Side-chain changes in a nanobody against a Sulfodiicoccus glutamine amidotransferase domain protein

The target, a glutamine amidotransferase type-2 domain-containing protein from Sulfodiicoccus acidiphilus: MAALVEVNGSWRQLYYRSGEPIYEDPALDGISSLLRGRCVGVIHSRRSSRKELKGIGHTHPYHVRSGPAELFFAHNGSVLRKAFNEPDLPYTDSFLLLNELARWIPSLSPREALERLRDSFGPESTSLNSALLYHTLSSTELHVLNYYNLNRAKEEEEYYKLYRWEEYVASSSVAAWLEVGSPLGNGSVVSL

The starting nanobody: EVQLQESGGGLVQAGGSLRLSCAASGSLSKYIAAGWYRQAPGKQREVVAVIFIGGFKMYVDSVKGRFTISRDNAKNTVYLQMNSLKPEDTAVYYCNVFDPVKRKPSEWGKGTLVTVSS

Predicted structure:
Amino acid sequence: MAALVEVNGSWRQLYYRSGEPIYEDPALDGISSLLRGRCVGVIHSRRSSRKELKGIGHTHPYHVRSGPAELFFAHNGSVLRKAFNEPDLPYTDSFLLLNELARWIPSLSPREALERLRDSFGPESTSLNSALLYHTLSSTELHVLNYYNLNRAKEEEEYYKLYRWEEYVASSSVAAWLEVGSPLGNGSVVSL
Amino acid sequence: EVQLQESGGGLVQAGGSLRLSCAASGSLSKYIAAGWYRQAPGKQREVVAVIFIGGFKMYVDSVKGRFTISRDNAKNTVYLQMNSLKPEDTAVYYCNVFDPVKRKPSEWGKGTLVTVSS
């Protein structure tokens, strides 16, 4: 989980990752007590951990610094390793995507960077569904990319759709459970 | 398979308060979210409030500022504090949880009736 919480007129970073599956992590109860007032954040959960890349450095959301910006990134889907300049690096495809965003963002807006990610990696992906939390001293922004490649998809299209209502975006299964929202549209980038 | 039991409903005058409780038969820590729903007579069940495992909370517009959802994993309980109640809040209230691994909600319980008199 990554969140920005407003405390006394200042934004503070709350950044928590665990190598534990979400349902086995006892620390999550303590973290919820720290979220007071205005918040912007990303929650990511996985069906299962990949054992060869398991560990705190290989779990969502990922974090890097790009100049004055802090970037937090979560992604669902896969990208062929050959799409990357350095395909043999010991990182997940999701972390390699974040590294590309971090290279571009000094020159591009977060929204433009996600559009470039879509255009550059879309053909080699099943899905680039992702959330990017962008934070500087002057700006706090949350951006969502909804992209899935129907030619490579392994699930029905509904599985890959993201839904929006108000200030929230969720997967199709969460949106169905909440009984709210409208689909974003394949290829769209949304700023919250 | 968690089972949920709603309680705390009743008859209250407009402007009054109630606190609903949702007791779980097992640990709530494995569910990404817990929610309160309501169904008024002759209407579809609708979401009222949701709390996510990171403590993010969402409310339908009609209850923002009046209702507060909370979660106590140590007690395996989800709460809905309802203040400034209005006659249009009259409904059967249900709690439900979402398992992100199975991509499935829990089974619906019997709910608890809230009646707000004018």
């Amino acid at each position: 989980m990554a969140a920005l919480v407003e405390v006394n007129g200042s934004w503070r970073q709350l950044y928590y990752r665990s190598g534990e599956p979400i349902y086995e992590d006892p620390a999550l109860d303590g973290i919820s007590s720290l979220l007071r007032g205005r918040c912007v954040g990303v929650i990511h959960s996985r069906r299962s951990s990949r054992k060869e890349l398991k560990g705190i450095g290989h779990t969502h959301p990922y974090h890097v610094r790009s100049g004055p910006a802090e970037l937090f990134f979560a992604h669902n889907g896969s990208v062929l390793r050959k799409a990357f300049n350095e395909p043999d690096l010991p990182y997940t495809d999701s972390f390699l995507l974040l590294n590309e965003l971090a290279r571009w963002i000094p020159s591009l807006s977060p929204r433009e960077a996600l559009e470039r990610l879509r255009d550059s990696f879309g053909p080699e992906s099943t899905s680039l569904n992702s959330a990017l939390l962008y934070h500087t001293l002057s700006s706090t922004e949350l951006h969502v990319l909804n992209y899935y490649n129907l030619n490579r998809a392994k699930e029905e299209e509904e599985y890959y759709k993201l839904y929006r209502w108000e200030e929230y975006v969720a997967s199709s299964s969460v949106a169905a459970w909440l009984e709210v929202g409208s689909p974003l549209g394949n290829g769209s980038v949304v700023s919250l | 398979e968690v089972q949920l039991q709603e309680s705390g409903g009743g008859l209250v005058q407009a402007g009054g308060s109630l606190r609903l409780s949702c007791a779980a038969s097992g640990s709530l820590s494995k569910y990404i979210a817990a929610g309160w729903y309501r169904q008024a007579p002759g209407k579809q069940r609708e979401v009222v409030a949701v709390i996510f495992i990171g403590g993010f909370k969402m409310y339908v517009d009609s209850v923002k500022g009046r209702f507060t959802i909370s979660r106590d994993n140590a007690k395996n309980t989800v709460y809905l504090q309802m203040n400034s109640l209005k006659p249009e809040d009259t409904a059967v209230y249900y709690c439900n949880v979402f398992d992100p691994v199975k991509r499935k909600p829990s089974e619906w319980g019997k709910g608890t009736l809230v009646t707000v008199s004018s």

The site included the target's helical residues Tyr159, Ser173, Val174, Trp177 and Leu178, strand residues Trp165 and Tyr168, and loop residue Ile43. Numbering is sequential along each chain rather than following an antibody scheme. All structures and binding outcomes here were computed, and none was measured. Each variant was built on the working design, the best so far, and compared with it.

The first variant put arginine in place of Phe52 in CDR2 and histidine in place of Phe98 in CDR3, and was predicted to weaken binding greatly. No reliable pose emerged. Phe52 had grazed target Ile43 and Val174, while Phe98 had rested against target Ser173, Val174 and Trp177. Polar replacements may have suited this largely greasy surface poorly.

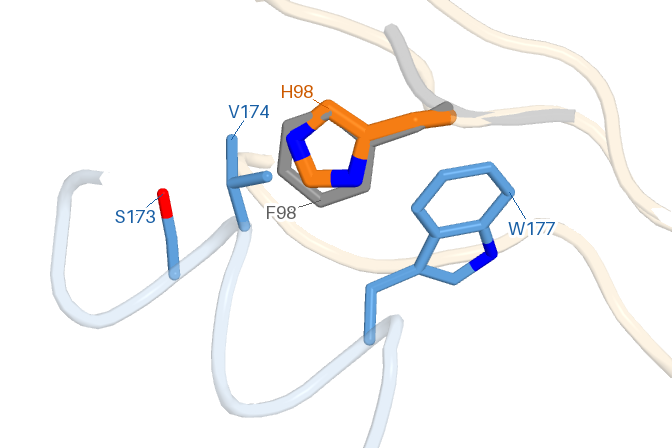
Histidine in place of Phe98 by target Ser173, Val174 and Trp177, overlaid on the earlier pose, with the old side chain gray, the new orange and target residues blue. Here and below, any dashes link polar atoms that lie close in one sampled model; the discussion ignores those that don't recur across predictions.

In the modelling, asparagine in place of Gly55 in CDR2, with tyrosine in place of Phe98, left binding about unchanged. Tyrosine kept the ring's contacts and added a hydrogen bond to target Ser173, without evident benefit. Position 55 traded a faint contact with target Ser32 for one with Leu35.

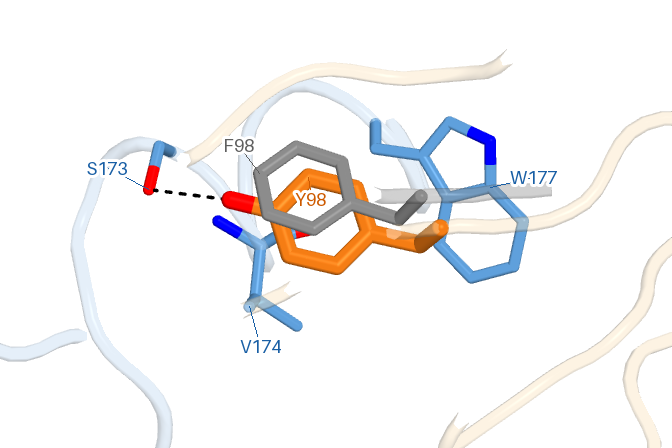
Tyrosine in place of Phe98, with target Ser173, Val174 and Trp177.

Threonine in place of Phe98, on its own, looked like a step backward in the predictions. The binder had no dependable pose, suggesting that a small polar side chain could not cover target Val174 and Trp177 as the ring had.

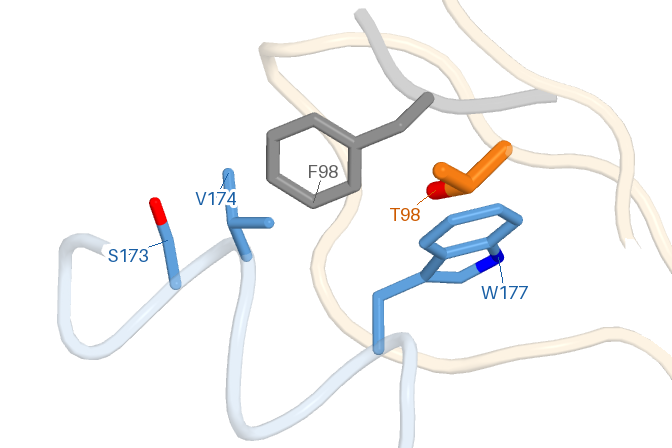
Threonine in place of Phe98, with target Ser173, Val174 and Trp177.

For leucine in place of Val50 and serine in place of Phe56, both in CDR2, the computed call was worse. Val50 had lain against target Trp177 and Leu178, and Phe56 against target Cys39 and Ile43. The pose became uncertain, perhaps through crowding at 50 or lost hydrophobic surface at 56.

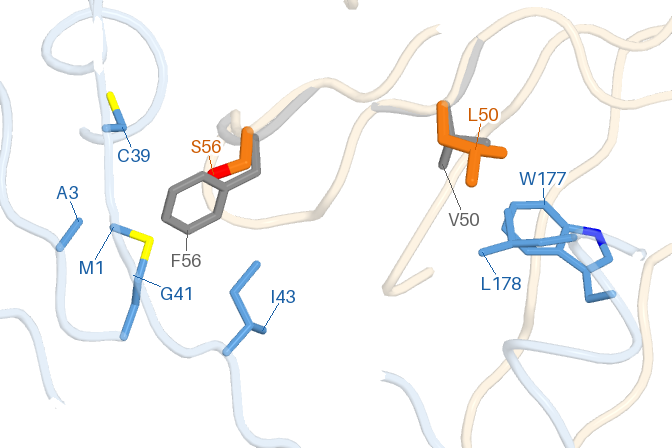
Leucine in place of Val50 and serine in place of Phe56, overlaid on the earlier pose near target Cys39, Ile43, Trp177 and Leu178.

Arginine in place of Lys30 in CDR1, with leucine in place of Gly54 in CDR2, kept predicted affinity near baseline. Position 30 loosened its contact with target Tyr23, while leucine settled against target Met1, Leu28 and Ile43, where glycine had made only glancing contacts. The binder's framework also gained hydrogen bonds, from Tyr37 to target Trp177 and Val47 to target Glu179, so extra contacts did not guarantee progress.

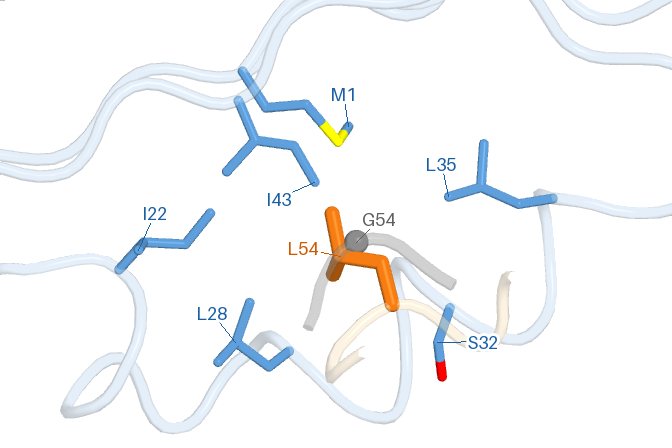
Leucine in place of Gly54, with target Met1, Leu28 and Ile43.

The binder carrying asparagine in place of Lys30 and isoleucine in place of Met58 in CDR2 was predicted to outperform the working design. Asn30 only brushed target Tyr23. Ile58 retained methionine's packing on target Trp165 and Tyr168 but lost Leu178, and binder Phe56 left target Cys39. These losses did not explain the gain, and neither change could be credited alone. Both were carried forward.

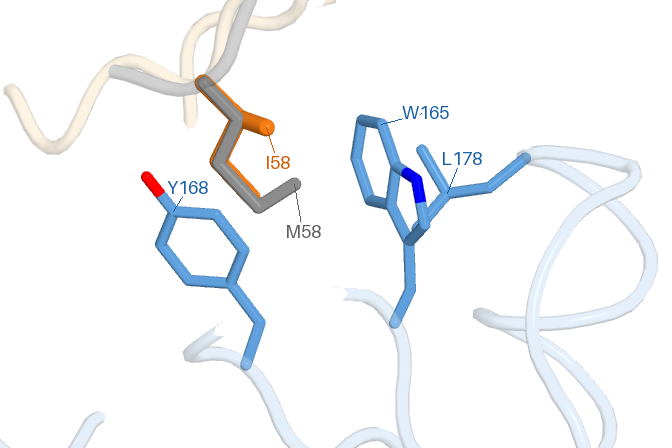
Isoleucine in place of Met58, with target Trp165, Tyr168 and Leu178.

Methionine in place of Phe52, with isoleucine in place of Val101 in CDR3, weakened modelled binding. In the working design Phe52 sat against target Ile43 and Val174, whereas methionine just reached Ile43. Ile101 kept valine's faint contact with target Arg47 and added another with Tyr23. Losing the broad ring was the likelier cost.

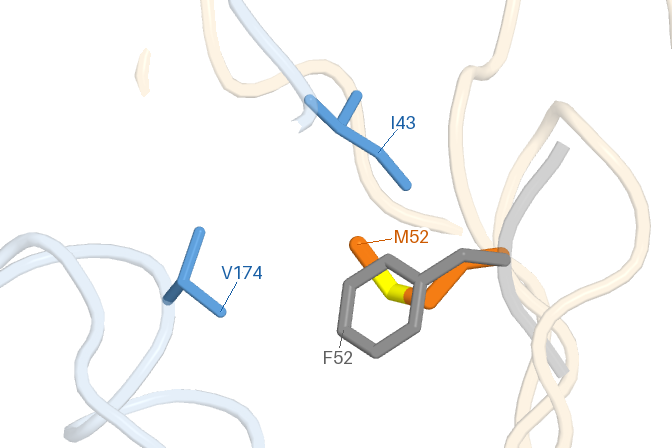
Methionine in place of Phe52, with target Ile43 and Val174.

Aspartate in place of Gly54, with threonine in place of Pro100 in CDR3, was predicted to weaken binding sharply, leaving no convincing pose. Gly54 had skimmed target Leu28, Ser32 and Leu35, and Pro100 target Ser45. A charge among leucines may have been costly, as may the loss of proline's restraint on the loop.

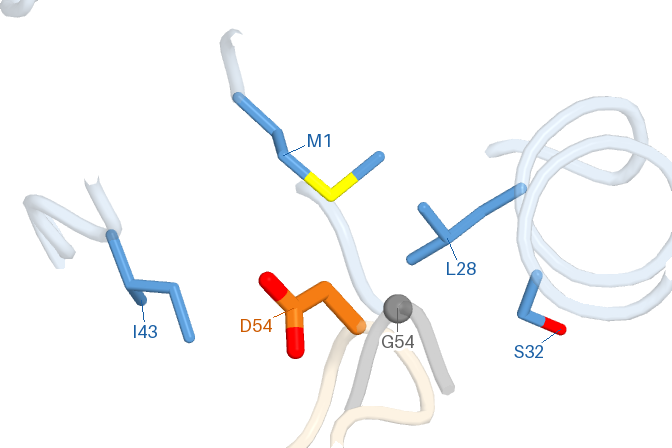
Aspartate in place of Gly54, with target Met1, Leu28, Ser32 and Ile43.

The variant with asparagine in place of Ile58 and serine in place of Phe98 looked like a big step backward computationally. It found no settled pose. Both changes put small polar groups where hydrophobic ones had met target aromatics, Trp165 and Tyr168 for position 58 and Trp177 for 98, which probably undermined the packing.

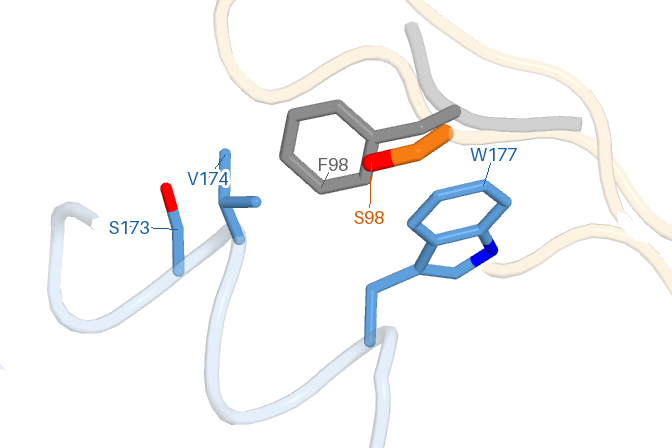
Serine in place of Phe98, overlaid on the earlier pose by target Ser173, Val174 and Trp177.

For valine in place of Asn30 and methionine in place of Asn96 in CDR3, the predicted verdict was far worse, with no trustworthy pose. Asn30 had hardly met target Tyr23, but Asn96 had hydrogen-bonded to target Trp177. Methionine is bulkier and a poor hydrogen-bond partner, making it the stronger suspect.

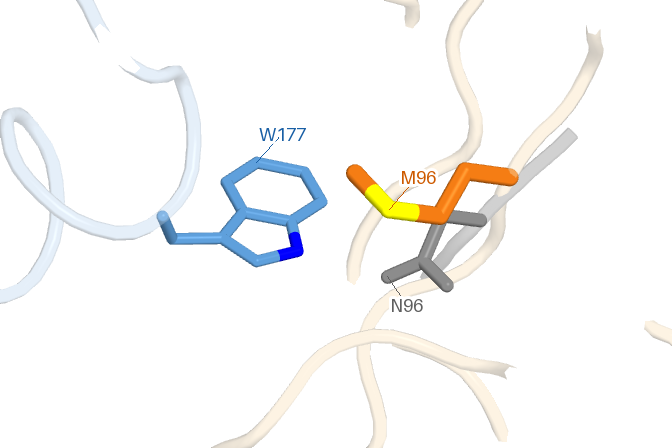
Methionine in place of Asn96, with target Trp177.

Glutamate in place of Arg103 in CDR3 lowered predicted affinity. Arginine had lain along target Tyr159 and Ser173, hydrogen-bonding to the serine. Glutamate packed against and hydrogen-bonded to Tyr159 but lost Ser173 entirely. Shorter reach or reversed charge could have been responsible.

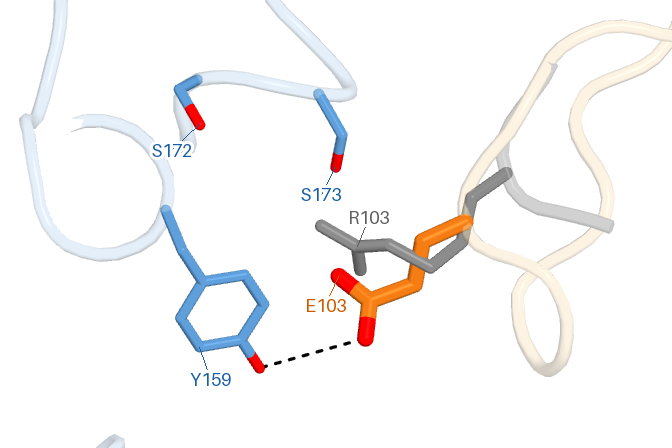
Glutamate in place of Arg103, with target Tyr159, Ser172 and Ser173.

With valine in place of Ser29 in CDR1 and histidine in place of Phe98, the binder underperformed the working design in the models. Valine firmed up a slight contact with target Tyr23. Histidine kept the ring's contacts and hydrogen-bonded to target Ser173, including its backbone, while binder Arg103 lost its bond there. The new bonds may not have repaid the cost of burying a more polar ring.

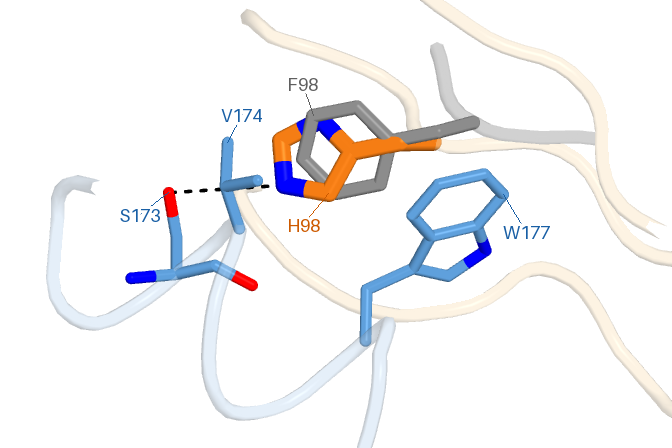
Histidine in place of Phe98, with target Ser173, Val174 and Trp177.

Serine in place of Ala33 in CDR1, with leucine in place of Phe98, left computed binding roughly as it was. Serine touched target Trp177 as alanine had. Leucine lost target Ser173 but still covered Val174 and Trp177, and binder Tyr31 gained target Ile22 and Tyr23. Hydrophobic bulk at 98 seemed to matter more than aromaticity.

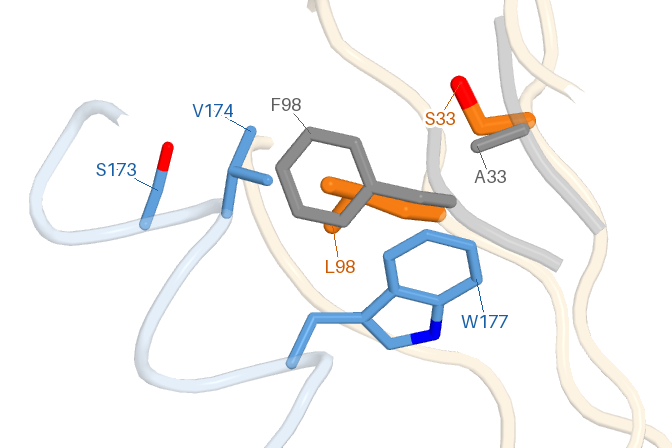
Serine in place of Ala33 and leucine in place of Phe98, with target Ser173, Val174 and Trp177.

Tyrosine in place of Asn96, with glutamine in place of Phe98, was predicted to weaken binding severely, and the binder could not be placed reliably. The pair disturbed two partners of target Trp177, swapping a compact hydrogen-bonding group for a bulky ring and a hydrophobic ring for an amide. Either might have been enough.

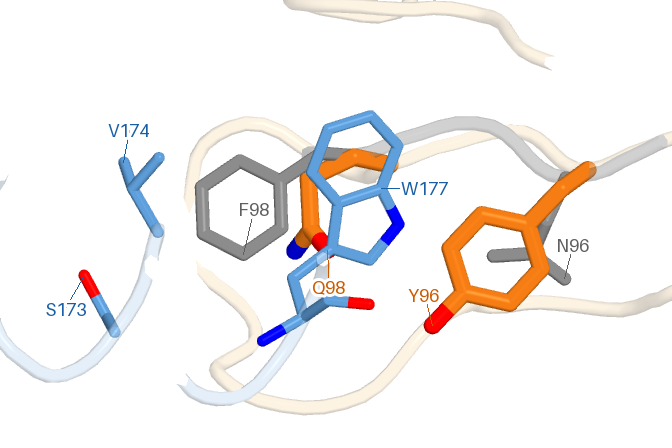
Tyrosine in place of Asn96 and glutamine in place of Phe98, with target Ser173, Val174 and Trp177.

Aspartate in place of Asn30, with lysine in place of Arg103, looked like a wash in the predictions. Asp30 had no consistent target contact. Lysine still leaned on target Ser173 but lost arginine's hydrogen bond and its packing on target Tyr159. Given the glutamate result, a long, positive side chain seemed more important than that bond.

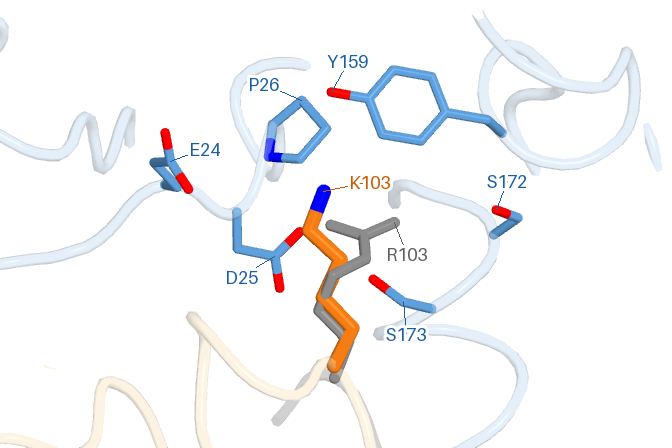
Lysine in place of Arg103, with target Glu24, Asp25, Tyr159, Ser172 and Ser173.

For leucine in place of both Asn96 and Pro100, the computed call was far worse, without a credible pose. Leucine could not reproduce asparagine's hydrogen bond to target Trp177. Proline had only grazed target Ser45, so any cost there more likely involved loop shape.

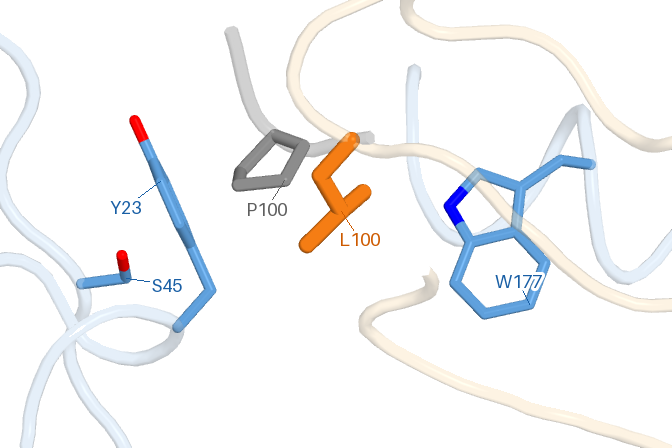
Leucine in place of Pro100, with target Tyr23, Ser45 and Trp177.

Isoleucine in place of Gly35 in CDR1, with phenylalanine in place of Val50, cut predicted affinity steeply. Gly35 had just reached target Trp177, and Val50 had sat against target Trp177 and Leu178. No clear pose remained, plausibly because the larger side chains filled space the tryptophan needed.

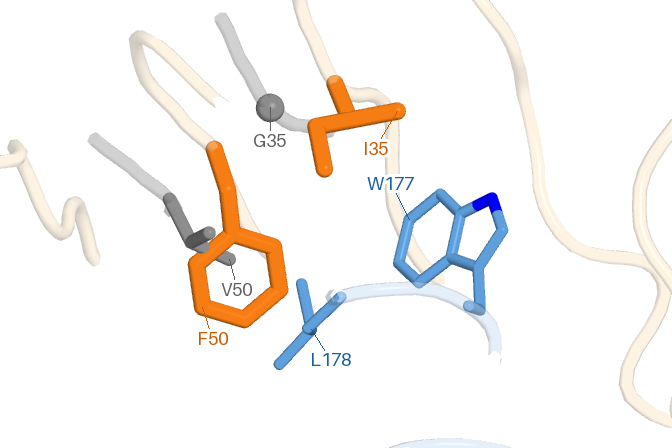
Isoleucine in place of Gly35 and phenylalanine in place of Val50, with target Trp177 and Leu178.

The binder carrying leucine in place of Ala33 was predicted to outperform the working design. Alanine had contacted only target Trp177, while leucine also reached Val174, probably filling out that hydrophobic patch. The pose shifted: binder Ile53 left target Leu28, binder Pro105 left target Trp177, and binder Arg103 lost its hydrogen bond to target Ser173. The change was kept.

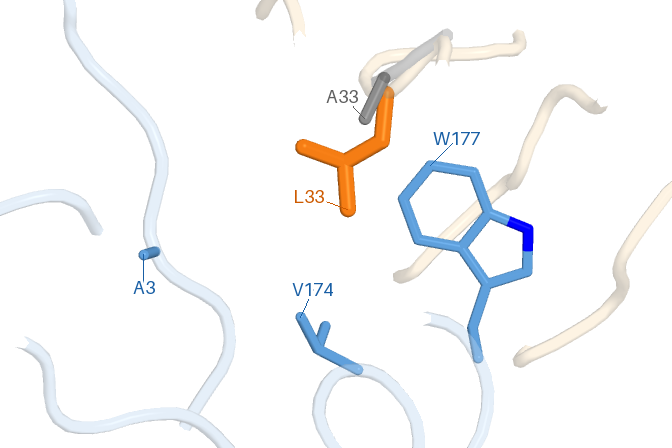
Leucine in place of Ala33 by target Ala3, Val174 and Trp177, with the old binder overlaid on the new pose.

The best design overall therefore carried Asn30, Leu33 and Ile58. It was predicted to bind far better than the start, though its modelled interface was only moderately confident.

The final sequence: EVQLQESGGGLVQAGGSLRLSCAASGSLSNYILAGWYRQAPGKQREVVAVIFIGGFKIYVDSVKGRFTISRDNAKNTVYLQMNSLKPEDTAVYYCNVFDPVKRKPSEWGKGTLVTVSS

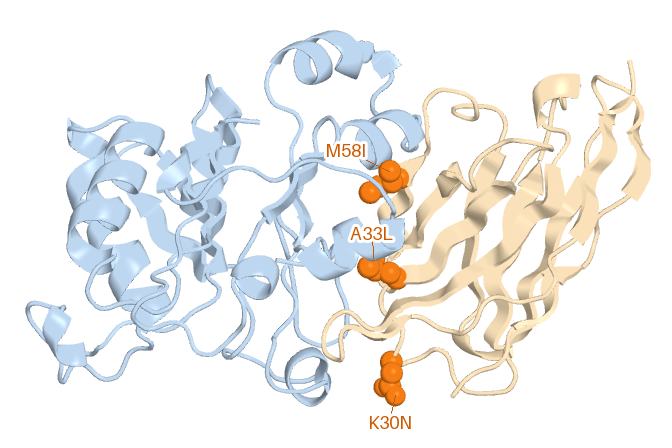
The final complex, with the target pale blue, the binder pale orange and side chains differing from the start as orange spheres.

The predictions favored a close hydrophobic fit around target Val174 and Trp177. On the binder, that meant leucine at 33 and a large, mostly nonpolar residue at 98, where phenylalanine, tyrosine and leucine all appeared workable. Asn96 and Tyr37 supplied hydrogen bonds to the tryptophan, with Val50 packed alongside. Farther out, the models favored binder Phe52 against target Leu4 and Ile43, binder Phe56 and Ile58 around target Tyr168 and Trp165, and arginine or lysine at 103 near target Ser173. Position 30 seemed fairly tolerant.

The predictions argued most directly against threonine at 98 and glutamate at 103. Other strongly polar residues at 98, added bulk at 35 or 50, aspartate at 54, polar residues at 56 or 58, and replacing Phe52, Asn96 or Pro100 also looked worth avoiding, though that evidence came only from paired changes.